Designing a minibinder for a cytosolic protein from Ferroacidibacillus organovorans

The binder covers a surface of this Ferroacidibacillus organovorans cytosolic protein made of helices, strands and loops, where aromatic and aliphatic side chains lie among charged ones.

Target: MIEEDVMYDEQETTETRFIGILGQVGRYDLAITKSTHFFGKSLVTNLTNGRSGVLDREDCENVELLMHVFHVNVEEASELSAILPDCV

Starting binder: MSEKEKAEKYAKIIIERLKKNGFILIKSGNSLHIFSPSGEPFPFIAPSEELLEKVAKKAVKFLEKNIDKLSDENLVFLLQIILQYLKEN

Computed backbone of the complex, before any changes:
Amino acid sequence: MIEEDVMYDEQETTETRFIGILGQVGRYDLAITKSTHFFGKSLVTNLTNGRSGVLDREDCENVELLMHVFHVNVEEASELSAILPDCV
Amino acid sequence: MSEKEKAEKYAKIIIERLKKNGFILIKSGNSLHIFSPSGEPFPFIAPSEELLEKVAKKAVKFLEKNIDKLSDENLVFLLQIILQYLKEN
Repeated sequence: MIEEDVMYDEQETTETRFIGILGQVGRYDLAITKSTHFFGKSLVTNLTNGRSGVLDREDCENVELLMHVFHVNVEEASELSAILPDCV
Repeated sequence: MSEKEKAEKYAKIIIERLKKNGFILIKSGNSLHIFSPSGEPFPFIAPSEELLEKVAKKAVKFLEKNIDKLSDENLVFLLQIILQYLKEN
């Protein structure tokens, strides 16, 4: 067995913000974590379906990107793009 | 070739292969967001800034020997590390 196949093994204490939002077109239950492993970005997880992305403010303003990350329609992504930039 | 030039070479090779195989690549700012052909996200992850250079150099050496043997999913993982290394250096 190869004992040297671990590329890195690091431990970090982080804070996670849990946000529940009832919007006009959707409901969003989010967990948002900053970490040195994300190089200034935030891991944003949709707790409803487990889909997640590592996003900064500029990413959160990109409606097309949010549609792919969270598997939501354009109306939901547009609503998230008004909220998420200030959370990441 | 310098380590940075090798890293750039393999990043380009991996990106071209992922595009050819139907991966969805979305550029946002100076970040590249990657999704499988079925739309599943590959959230970005890399080692800390302290270890990034060491791990990226190992990844490049590993690619030199093994790139044709690696799955696309493994290549996404290595690409993310290499791209972050290139941003920092």

All structures and outcomes here are model predictions, and experiments might show otherwise. Each trial mutates the template, the best binder so far.

1. What happens with I26L and F35W? On neighbouring binder strands, I26 packs against target L65 and H68, and F35 against L65, H68 and V69. Prediction: The pair destabilizes the complex. W35 keeps those partners, but L26 only grazes L65, and binder E40 loses its salt bridge to target R51. Either mutation could be responsible.

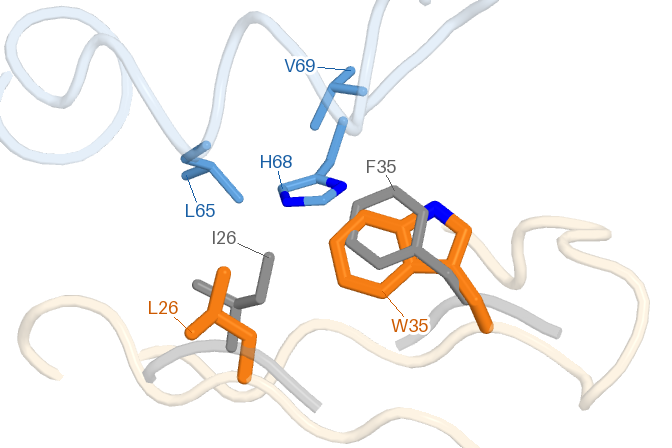
F35W and I26L near target L65, H68 and V69, with old side chains gray, new ones orange and target residues blue. Only one of the repeated predictions is pictured each time, with dashes for its possible hydrogen bonds; only those that persist from model to model count as bonds in the text.

2. What about I26H with P43Y? Binder I26 rests on target L65 and H68, while loop residue P43 brushes target S52, G53 and V54. Prediction: The complex is strongly destabilized, with no reliable binding arrangement. A polar histidine may suit the hydrophobic patch poorly, or tyrosine may crowd the loop.

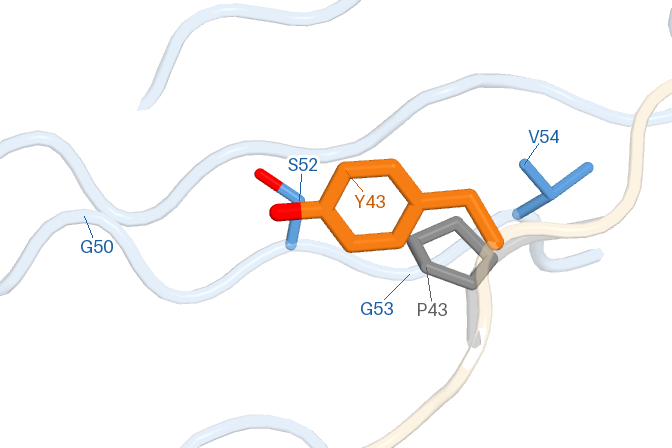
P43Y beside target G50, S52, G53 and V54.

3. How do A46E and E49G fare? Binder loop residue A46 lightly touches target Y8, H37 and F39, and E49, in the second helix, packs on F39. Prediction: Together they greatly destabilize the complex, leaving its geometry uncertain. Charge among aromatic rings could be costly, as could glycine in a helix.

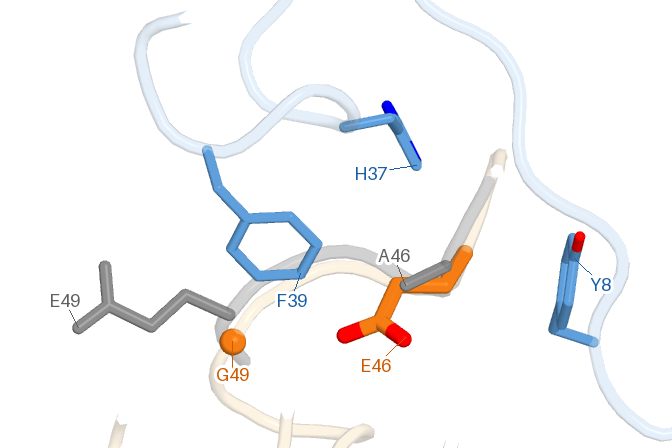
A46E and E49G with target Y8, H37 and F39.

4. What follows from E40P and A46G? In the binder's loop, E40 forms a salt bridge with target R51, and A46 skims target Y8, H37 and F39. Prediction: The combination destabilizes the complex. G46 makes backbone hydrogen bonds to Y8 and H37, but the salt bridge goes, as does binder G39's hydrogen bond to R51. Those losses may outweigh the gains.

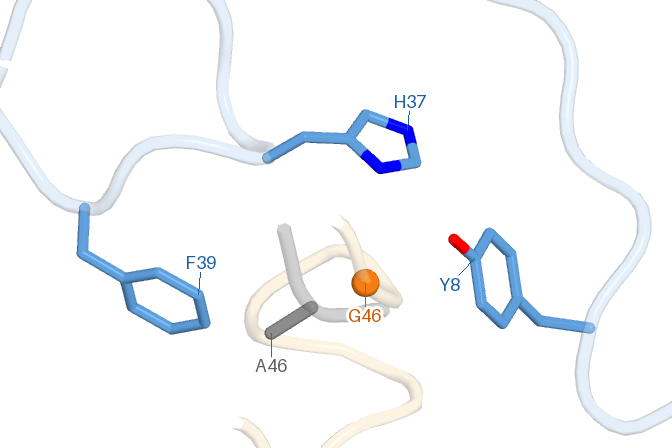
A46G with target Y8, H37 and F39.

5. What does A46W do? Binder A46 has only light contact with target Y8, H37 and F39. Prediction: It destabilizes the complex. W46 hydrogen-bonds to H37 through its backbone and packs on target F38, F39 and V54, while binder F44 loses its packing on the latter two. The large rings may compete for space.

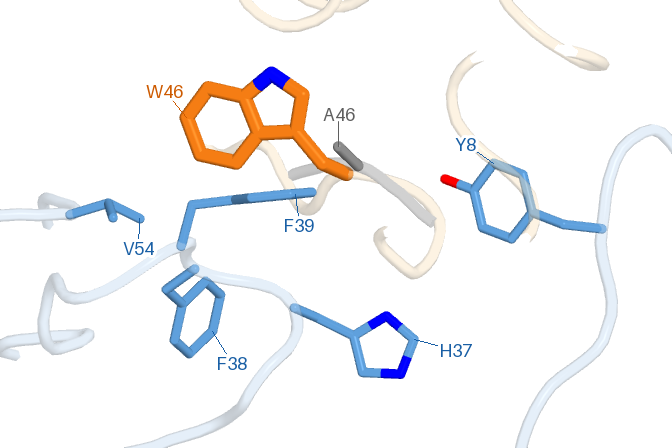
A46W among target Y8, H37, F38, F39 and V54.

6. And F35Y? Binder F35 lies against target L65, H68 and V69. Prediction: The complex is severely destabilized, and no dependable placement of the binder emerges. The added hydroxyl may be buried in this largely nonpolar patch without a hydrogen-bond partner.

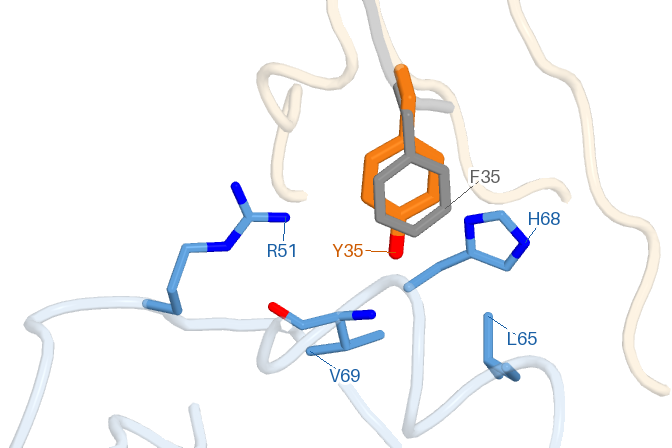
F35Y with target R51, L65, H68 and V69.

7. What is the effect of I45A? Binder I45, in the loop, packs against target H37. Prediction: It stabilizes the complex and joins the template. A45 packs on target F38 and makes a backbone hydrogen bond to target Y8, while binder A46 gains backbone pairing with H37 and packing on target F39. The smaller side chain probably lets the loop settle closer.

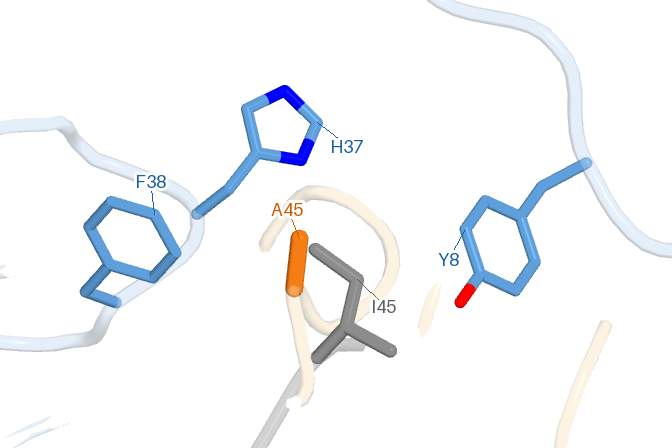
I45A with target Y8, H37 and F38.

8. How do F44A and F62K behave? Binder loop residue F44 now only grazes target Y8, F38 and V54, and F62, in the second helix, has no lasting target contact. Prediction: The pair stabilizes the complex, and both are kept. A44 makes little contact, but K62 packs on target M7 and forms a salt bridge with target D5. Binder K58 also hydrogen-bonds to the backbone of target V6. Lysine plausibly suits this acidic segment, though neither mutation is tested alone.

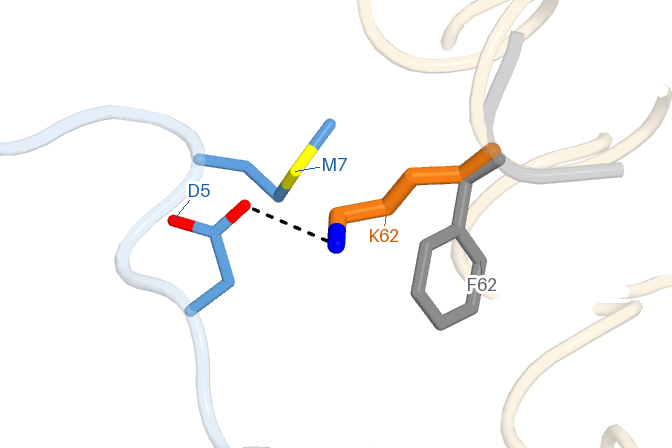
F62K with target D5 and M7.

9. What comes of L51K? Binder L51, in the second helix, packs against target E10. Prediction: The mutation stabilizes the complex and is carried forward. K51 hardly touches E10, but binder A45 and A46 regain backbone hydrogen bonds to target Y8 and H37 that lapsed in trial 8. A positive charge near the acidic segment may help, although no salt bridge appears.

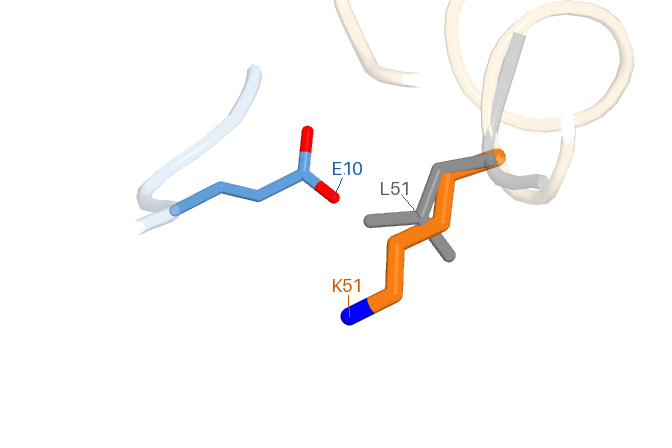
L51K beside target E10.

10. What about P47N? Binder P47, in the loop, rests on target Y8. Prediction: It sharply destabilizes the complex. N47 still packs on Y8 and adds a backbone hydrogen bond to target H37, but binder A46 loses its backbone pairing with H37, and A45 its packing on target F38. Proline's ring probably holds the loop in shape.

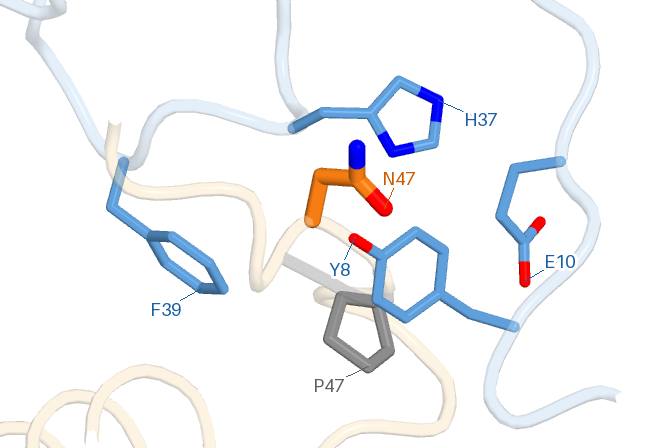
P47N with target Y8, E10, H37 and F39.

11. How does P47R fare? The binder's proline again starts against target Y8. Prediction: The complex is strongly destabilized. R47 keeps that packing, forms a salt bridge with target E10 and pairs with the backbone of target H37, yet binder A45 loses its hydrogen bond to Y8 and its packing on target F38. The new bonds apparently cannot replace proline's rigidity.

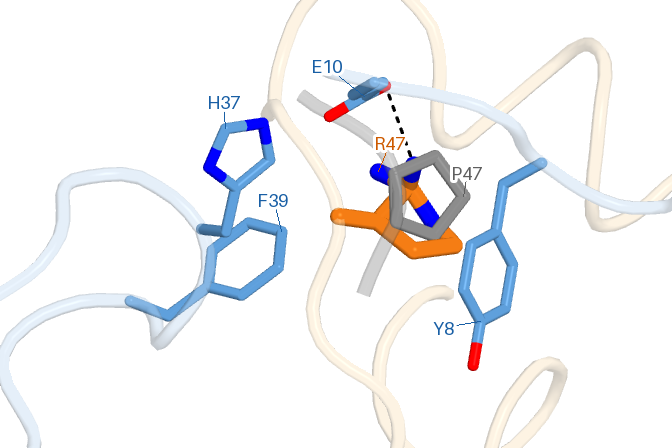
P47R with target Y8, E10, H37 and F39.

12. What does E49Y do? Binder E49 packs on target F39. Prediction: Stability is essentially unchanged, so the template stays. Y49 also packs on F39, which suggests that this contact needs neither a charge nor a ring.

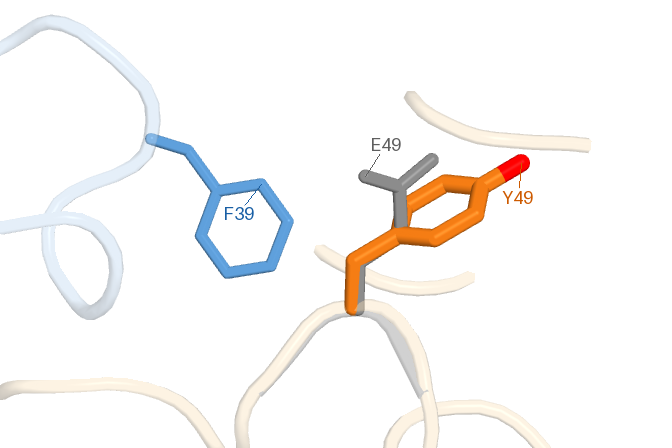
E49Y beside target F39.

13. What happens with P47A and Q84F? Binder P47 contacts target Y8, and Q84, in the third helix, contacts target F39. Prediction: The pair greatly destabilizes the complex. A47 retains its packing on Y8, whereas F84 only brushes F39. The result fits a need for proline, but Q84F may contribute.

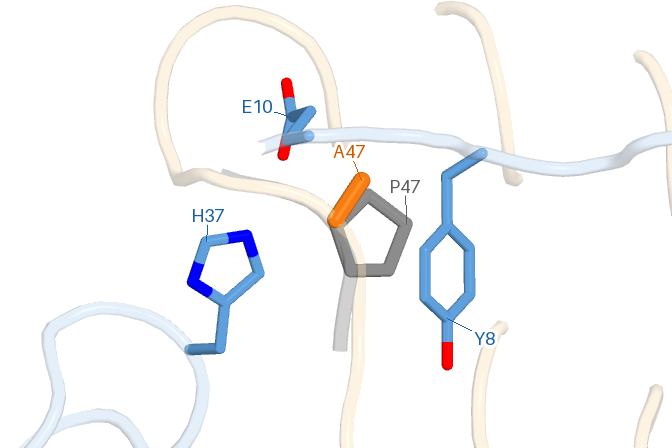
P47A with target Y8, E10 and H37.

14. And A46L? Binder A46 pairs with the backbone of target H37 and packs on target F39. Prediction: The complex is about as stable as before, and alanine stays. L46 preserves these interactions, so moderate nonpolar bulk seems tolerated without being useful.

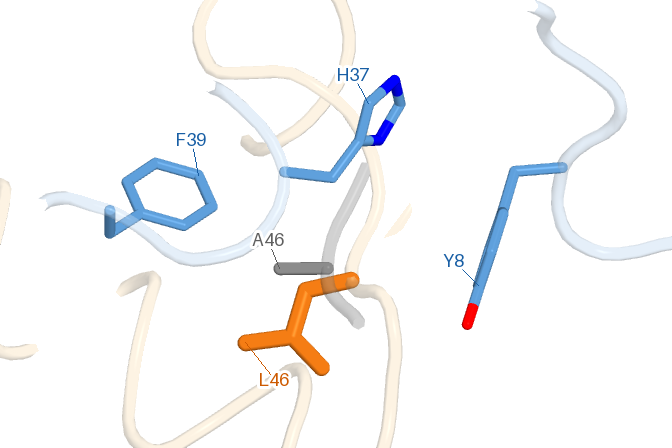
A46L with target Y8, H37 and F39.

15. What follows from A46S and K62F? Binder A46 engages target H37 and F39, while K62 now just packs on target M7. Prediction: Together they severely destabilize the complex. S46 keeps a hydrogen bond to H37 and packing on F39 but loses the backbone-to-backbone pairing, and F62 has no stable target contact. Either loss could matter.

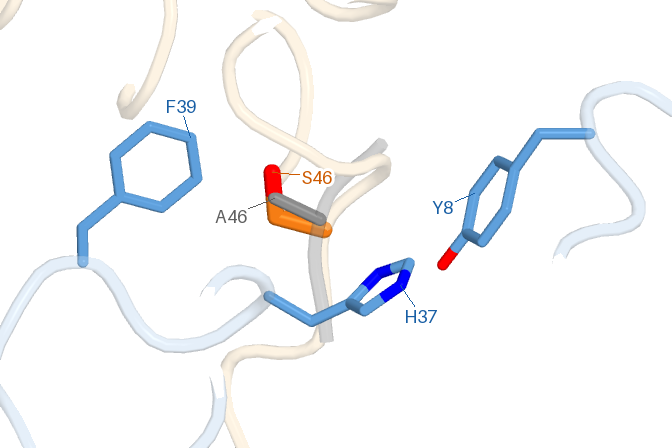
A46S with target Y8, H37 and F39.

16. What is the effect of P43V? Binder P43 now packs on target S52 and G53. Prediction: It destabilizes the complex. V43 only skims these residues and target L43 and V54. Proline's compact ring likely fits better against this target strand.

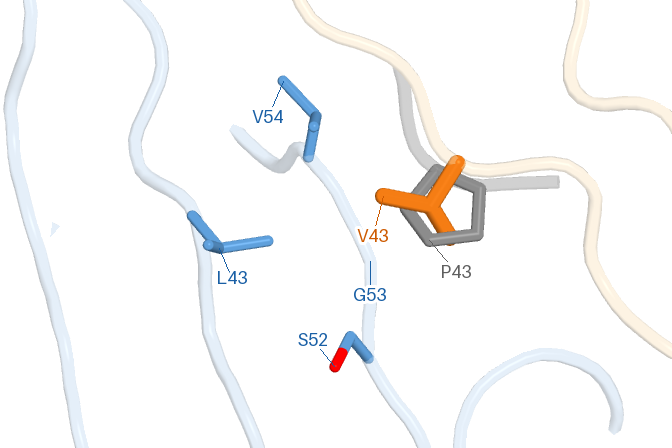
P43V with target L43, S52, G53 and V54.

The best design is the template reached in trial 9. It carries F44A, I45A, L51K and F62K, and is predicted to form a much more stable complex than the starting binder.

Final binder: MSEKEKAEKYAKIIIERLKKNGFILIKSGNSLHIFSPSGEPFPAAAPSEEKLEKVAKKAVKKLEKNIDKLSDENLVFLLQIILQYLKEN

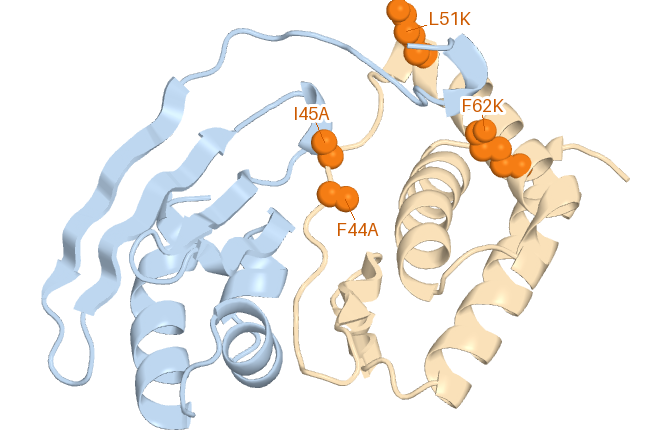
The final complex, with the target pale blue, the binder pale orange and side chains that differ from the start as orange spheres.

What does this target want from a binder? The predictions favor a close-fitting loop, with a small side chain at binder position 45, alanine or leucine at 46, and prolines at 43 and 47. This arrangement lets the loop's backbone hydrogen-bond to target Y8 and H37 while side chains pack on target F38 and F39.

On the binder's strands, they favor keeping nonpolar I26 and F35 against target L65 and H68, though I26 is only changed alongside other mutations. Near the target's acidic N-terminal segment, they favor lysine at binder position 51 and, with less certainty, lysine at 62 together with alanine at 44. Binder position 49 accepts glutamate or tyrosine.

The predictions argue against tyrosine at binder position 35, tryptophan at 46 and replacing either loop proline, even when the replacement offers a new salt bridge.